The target is prephenate dehydratase from an unclassified Prevotella.

Target sequence: MCDPWNADSLRDLHQVDKASLVFAVPHEEGQLSQILSIFSFYKINLTKIQSLPIIGREWEYLFYVDVTYNDYIRYRQSIDAVRPLTKALKILGEYVAKN

Starting binder sequence: SNEEERERARRIIRMAIEALEVAFRMNRRQLARIARFALNMFERHGIEEKANYVREFLEKLRRAESEEEIRRLFEELMRKLRA

Structure prediction before any mutation:
């Protein structure tokens, strides 16, 4: 008997290949380029990057980033490597890229 | 103040240059994506002359047919952004 709940959940967990992230970058020089270099090292592909100024924090930017990846463990390692370069990093969601 | 605004613009331009240098070493698609990010930053902060340079670069990059052409376009953009 096929359990559609269980089978779909296992497949989604092992098949996620896209994530949306948000993080704040301090106004120190080189932070964005360091983050991009880390993503490149871990073979994380950016599909969207957008920044907004933070009201009341003139030298700090909030970044919204969509990424794709082919190795979930490597992607999570990249998050661990990037987090210390940010003030706040949040994974907004992890998804299966459509088609 | 005016000096703070000029300092902010200099930091934004430097950040864009550094990000573009990394993206150029990645691939064409990432270079285009980071260039569009730089364009949006320049537009938001009123850095219109350099925004125009990035806009022109993106148009030429879309039609570029060789890695050598992309390298020349990139080098020209960097020169204009650094000026």
């Amino acid at each position: 008997m096929c359990d559609p709940w269980n089978a779909d959940s296992l497949r989604d967990l092992h098949q996620v290949d896209k994530a949306s992230l948000v993080f704040a970058v301090p106004h120190e020089e080189g932070q964005l380029s360091q983050i991009l270099s880390i993503f490149s090292f871990y073979k994380i592909n950016l599909t969207k990057i957008q920044s907004l100024p933070i009201i009341g924090r003139e030298w700090e930017y909030l970044f919204y980033v969509d990424v794709t990846y082919n190795d979930y463990i490597r992607y999570r390692q990249s998050i661990d490597a990037v987090r210390p370069l940010t003030k706040a990093l949040k994974i907004l969601g992890e998804y299966v890229a459509k088609n | 103040s005016n000096e703070e605004e000029r300092e902010r613009a200099r930091r934004i331009i430097r950040m864009a240059i550094e990000a573009l240098e990394v993206a150029f070493r990645m691939n064409r698609r990432q270079l285009a994506r980071i260039a569009r990010f730089a364009l949006n930053m320049f537009e938001r902060h009123g850095i219109e002359e350099k925004a125009n340079y990035v806009r022109e670069f993106l148009e030429k990059l879309r039609r570029a047919e060789s890695e050598e052409e992309i390298r020349r376009l990139f080098e020209e953009l960097m020169r204009k952004l650094r000026a």

All structures here are modeled, so every effect on binding is a prediction rather than a measurement.

V22N+R44Q is computed to be unfavorable relative to the starting binder, which remains the current lead. The swaps put a polar amide in place of a small hydrophobic side chain on helix 1 and remove a positive charge from helix 2. Neither binder can be placed reliably on the target, so contacts cannot explain the difference.

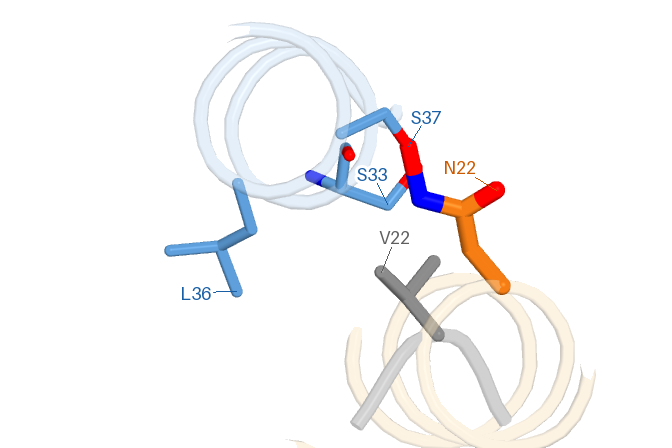
Binder swap V22N near target S33, L36 and S37, with the old side chain gray, the new one orange and target residues blue. Throughout, dashed lines are the polar contacts of just the one model drawn; only those that persist from model to model count as bonds in the text.

V22I+F37G is also computed to be unfavorable. Isoleucine adds a little bulk to helix 1, while glycine strips an aromatic ring from helix 2 and may loosen that helix. The binding mode stays uncertain, and neither swap can be singled out.

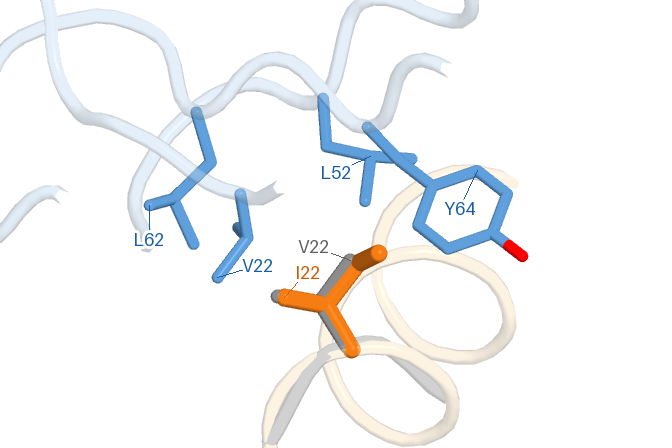
Binder swap V22I, with the old binder laid onto the new pose, near the target's own V22, L52, L62 and Y64.

For R33H, the computed effect is unfavorable. A long, positive side chain on helix 2 becomes a shorter, still polar ring, and the binder again finds no well-defined position.

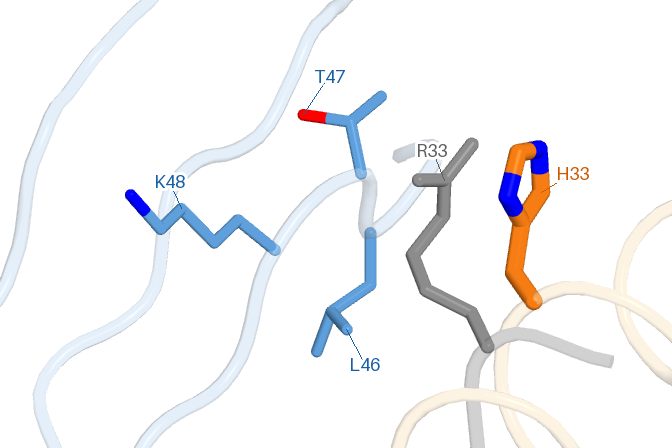
Binder swap R33H near target L46, T47 and K48.

The mutant R8I+R33Y comes out as unfavorable in the computation. It trades arginines on helices 1 and 2 for a branched hydrocarbon and an aromatic ring. Removing these charges in this way is not enough to settle the binder on the target.

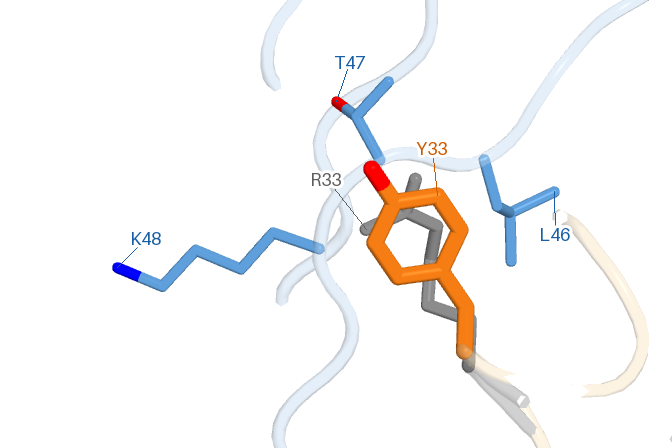
Binder swap R33Y beside target L46, T47 and K48.

With R11N+F37Q, the computed result is unfavorable. Neutral amides replace a charge on helix 1 and a hydrophobic ring on helix 2, but there is no dependable complex from which to read a cause.

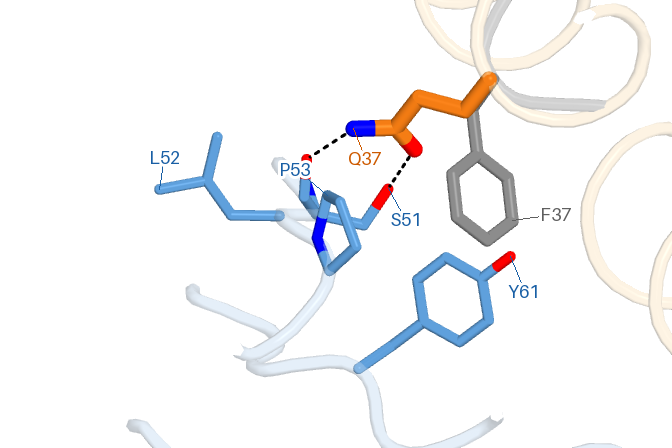
Binder swap F37Q, with the old binder laid onto the new pose, near target S51, L52, P53 and Y61.

I34F is computed to be unfavorable. This helix 2 position stays hydrophobic but grows bulkier, and the binder's placement remains too uncertain to interpret.

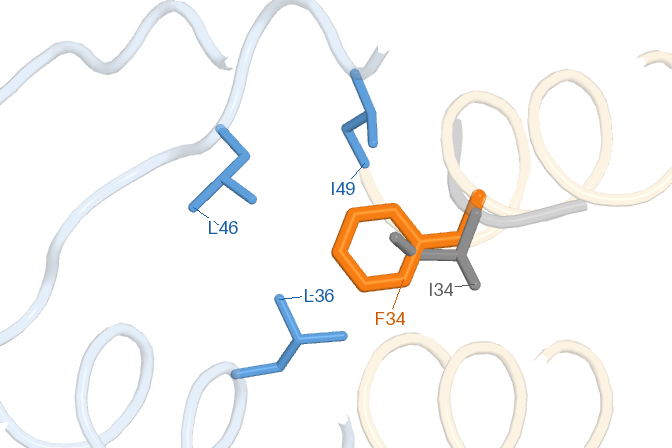
Binder swap I34F near target L36, L46 and I49.

R33L is computed to be strongly favorable and becomes the current lead. Where the arginine version has no reliable placement, binder L33 now rests against L46, T47 and I49 on a target strand. The likely reason is that a compact hydrocarbon fits this largely nonpolar patch without burying a charge. Histidine does not achieve this, nor does tyrosine alongside R8I, which suggests that the replacement matters beyond simply removing arginine.

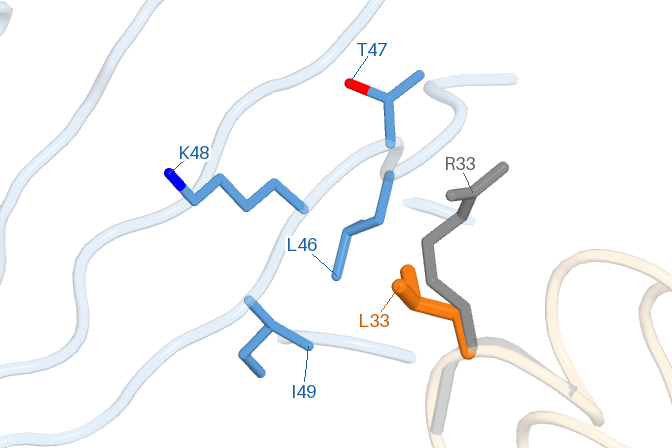
Binder swap R33L with target L46, T47, K48 and I49.

Made on the new lead, R8Y+H45I is computed to be unfavorable. Binder R8 gives up a salt bridge to target E58 and contact with W59, and the tyrosine lies against target Y61 instead. On helix 2, H45 hydrogen-bonds to that same Y61, whereas isoleucine finds no lasting partner. Binder I12 and M15 gain contact with Y61 as binder M41 loses it. The new packing apparently does not repay the lost polar interactions.

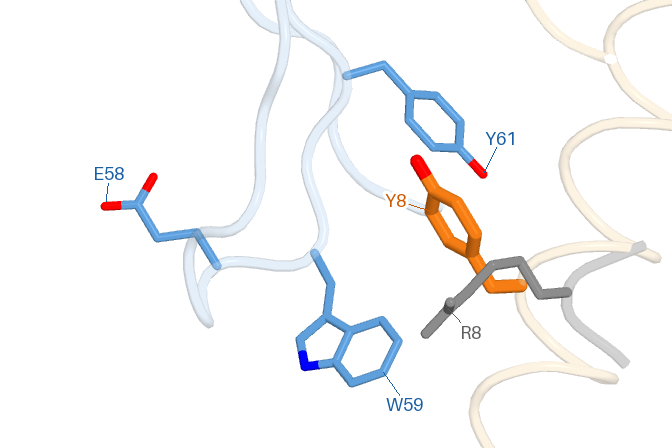
Binder swap R8Y with target E58, W59 and Y61.

E4M+I34W has a strongly unfavorable computed effect. On helix 1, methionine settles against target W59, which the glutamate only grazes. Tryptophan extends the reach of binder position 34 from target L36 to L32, L46 and I49 as well, but binder F37 loses target L32 and S51. The large ring may be crowding its neighbors, although the pair does not isolate it. A residue can touch more of the target without improving the whole interface.

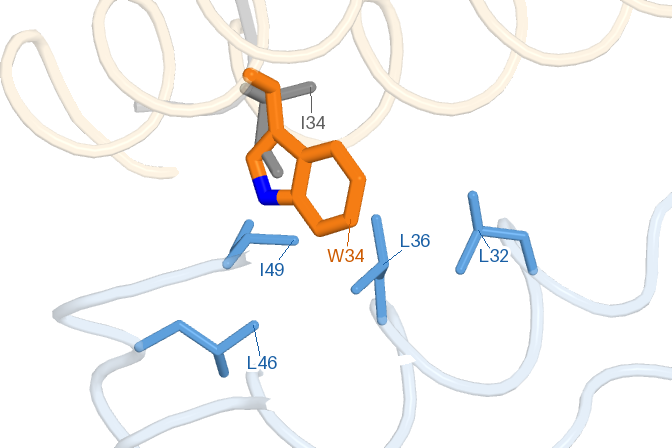
Binder swap I34W among target L32, L36, L46 and I49.

The single swap V22T is computed to be unfavorable. Binder V22 sits against S33 and L36 on a target helix. Threonine keeps L36, adds target S37 and hydrogen-bonds to S33, while binder Q30 gains a hydrogen bond to target N45. Valine and threonine are similar in shape, so the cost plausibly lies in drawing a hydroxyl out of water, which new hydrogen bonds do not always repay.

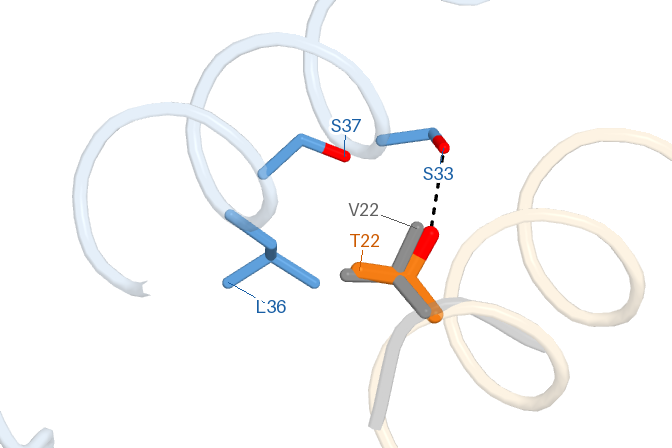
Binder swap V22T with target S33, L36 and S37.

E5R+A16M is computed to be favorable, and both swaps join R33L in the current lead. Both are on helix 1. Position 5 has no persistent target contact before or after, and M16 only brushes target L32, which alanine does not engage. Binder I34 and F37 even lose contact with target L36 and L32, respectively. The contacts do not account for this gain.

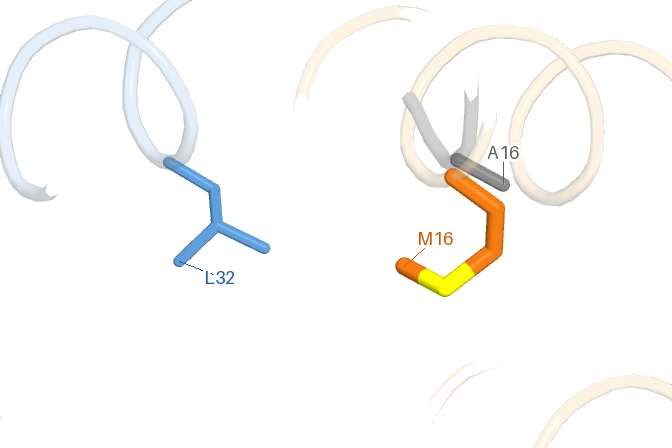
Binder swap A16M near target L32.

For E18T, the computation gives an unfavorable result. The helix 1 glutamate skims target G30 and S33, and threonine is just as loosely associated with target E29 and S33. Binder I34 regains target L36, so the contacts offer no clear reason for the decline.

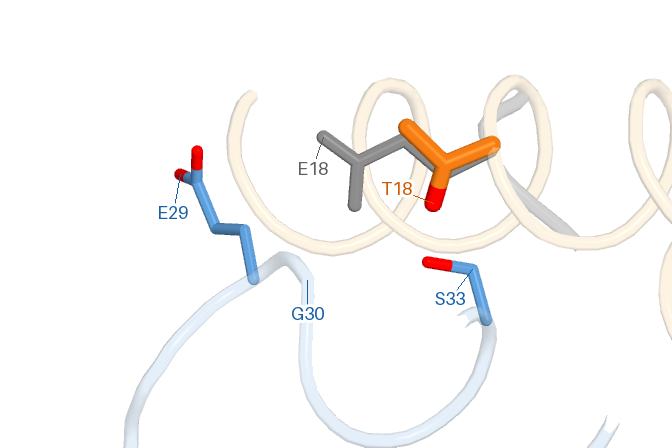
Binder swap E18T near target E29, G30 and S33.

Q30M+R44M is computed to be unfavorable. In the current lead, these helix 2 residues fasten to the target strand: Q30 hydrogen-bonds to the backbone of target L46, and R44 to both the backbone and side chain of target S51. The methionines merely lean on target L46 and P53. Binder R29 takes over the bond to L46, but nothing replaces those to S51. Exposed backbone groups along this strand probably prefer polar partners.

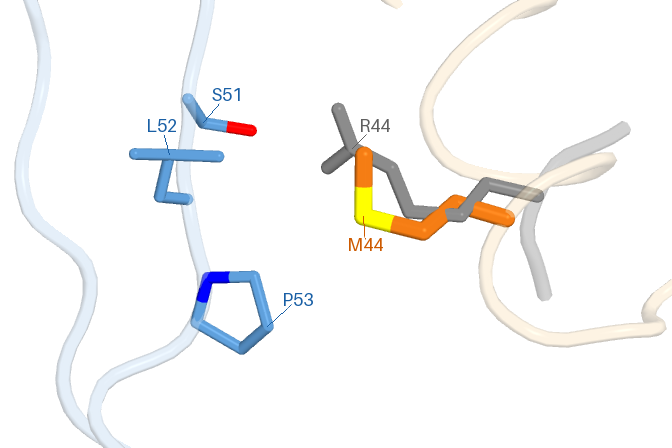
Binder swap R44M with target S51, L52 and P53.

E75D is computed to be about neutral and is not carried forward. The swap shortens a helix 4 side chain while keeping its charge, and neither version stays in touch with the target.

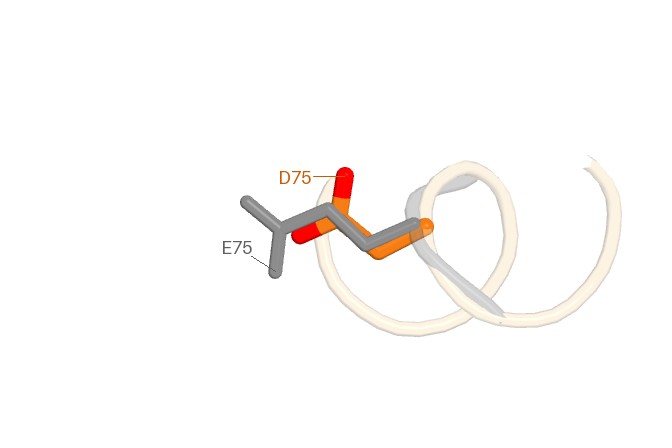
Binder swap E75D, with no target residue close enough to draw.

The computed effect of L33Q+F37Y is strongly unfavorable. Glutamine hydrogen-bonds to the backbone of target T47 but gives up leucine's contacts with target L46 and I49. Tyrosine keeps phenylalanine's target partners, I49, Q50, S51 and F63, and adds a hydrogen bond to S51, while binder H45 stops packing against target Y61. Lost hydrophobic contact at position 33 would fit the earlier mutants, though the tyrosine may contribute too.

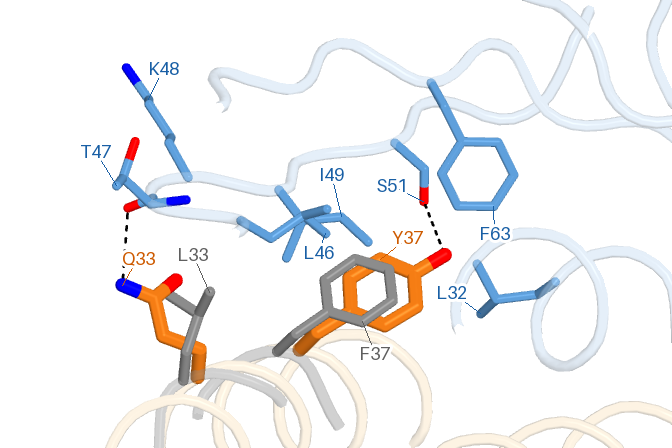
Binder swaps L33Q+F37Y with target L32, L46, T47, K48, I49, S51 and F63.

E18L+F37L is computed to be favorable, so the current lead takes on both swaps. Binder L18 lies against target E29, replacing a loosely engaged glutamate whose like charge may have repelled it. Charge removal alone seems insufficient, given E18T, and leucine's longer, helix-friendly side chain could matter. Binder L37 retains target I49, Q50 and F63 but releases S51. Elsewhere, binder I12 meets target Y61, A19 meets target L32 and R29 hydrogen-bonds to target N45, while binder H45 leaves Y61. The interface seems to resettle, and neither swap can claim the gain alone.

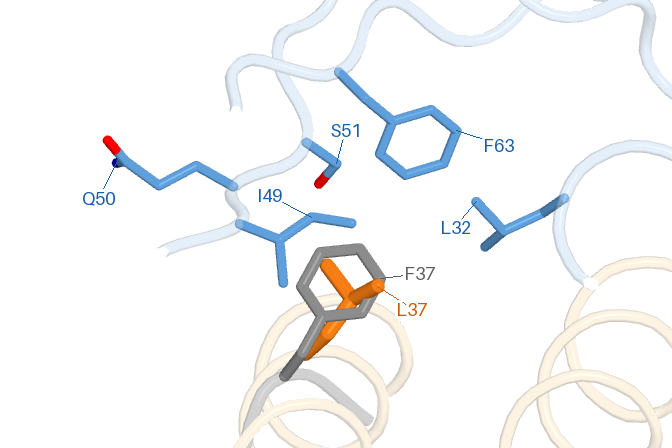
Binder swap F37L with target L32, I49, Q50, S51 and F63.

R8D+R11Y is computed to be unfavorable by a wide margin. Aspartate loses the salt bridge from binder R8 to target E58 and makes no stable contact of its own. Binder R11 lies along target H27 and W59, whereas tyrosine only grazes target F63. The recently gained contacts of binder A19 and R29 also disappear. Together, the arginines probably help hold helix 1 against the target's acidic loops.

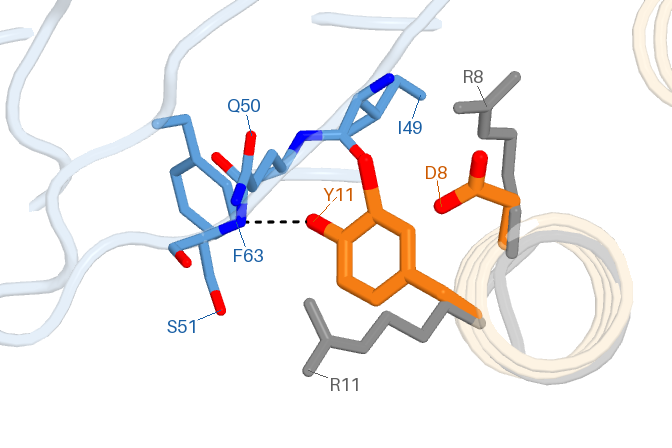
Binder swaps R8D+R11Y, with the old binder laid onto the new pose, near target I49, Q50, S51 and F63.

For M16W+L33H, the computed outcome is strongly unfavorable. In the current lead, binder M16 has no lasting target contact, while L33 spans target L46, T47, K48 and I49. The mutant can no longer be placed with confidence. A polar ring at position 33 is the likelier cause, although the bulky tryptophan cannot be excluded.

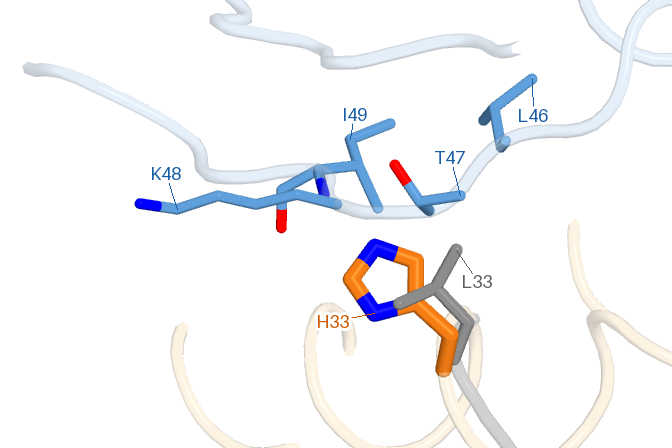
Binder swap L33H, with the mutant laid onto the earlier design's pose, near target L46, T47, K48 and I49.

Q30K+L33S is likewise computed to be strongly unfavorable. Binder Q30 hydrogen-bonds to target N45 and the L46 backbone, next to the patch covered by binder L33, and with both replaced the binding mode becomes uncertain. Serine is probably too small and polar for that patch, and lysine cannot both donate and accept hydrogen bonds as glutamine does.

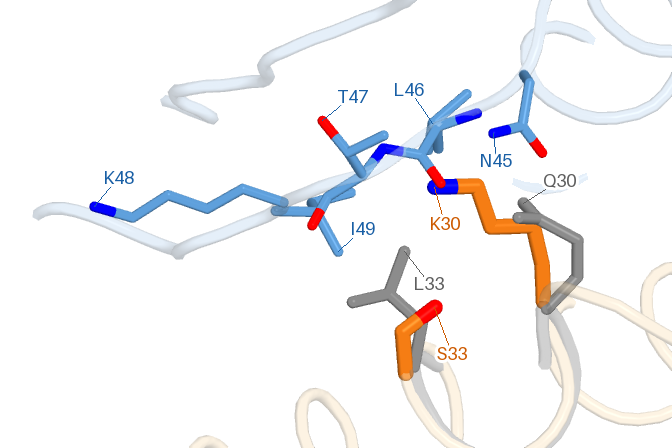
Binder swaps Q30K+L33S, with the mutant laid onto the earlier design's pose, near target N45, L46, T47, K48 and I49.

The best design overall carries E5R+A16M+E18L+R33L+F37L. It is computed to be far more favorable than the start and has a confidently predicted interface.

Final binder sequence: SNEERRERARRIIRMMILALEVAFRMNRRQLALIARLALNMFERHGIEEKANYVREFLEKLRRAESEEEIRRLFEELMRKLRA

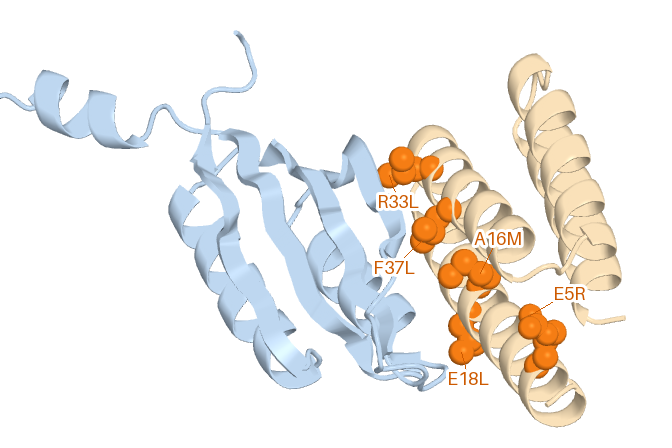
The final complex, with the target pale blue, the binder pale orange and side chains that differ from the start as orange spheres.

The predictions favor a binder that presents moderately sized hydrophobic side chains from helices 1 and 2. The clearest preference is leucine at position 33, covering the target strand from L46 to I49. Around it, binder L37 meets target I49 and F63, V22 and I34 meet target L36, M15 and A19 meet target L32, and I12, M15 and M41 gather around target Y61.

Bordering this core, the favored design uses long side chains with specific partners. Binder R8 and R14 form salt bridges with target E58 and E29, L18 also rests on E29, and R11 lies against target H27 and W59. Binder R29, Q30 and R44 supply hydrogen bonds along the target strand at N45, L46 and S51. Support for these roles comes from modeled contacts and, for some, paired swaps, so it is less direct than for L33.

The predictions argue against polar or charged residues at binder position 33, polar ones at 22, aromatic bulk at 34, and swaps that sacrifice the salt bridge at 8 or the hydrogen bonds at 30 and 44. An extra hydrogen bond is not expected to help when it comes at the expense of a well-fitted hydrophobic side chain.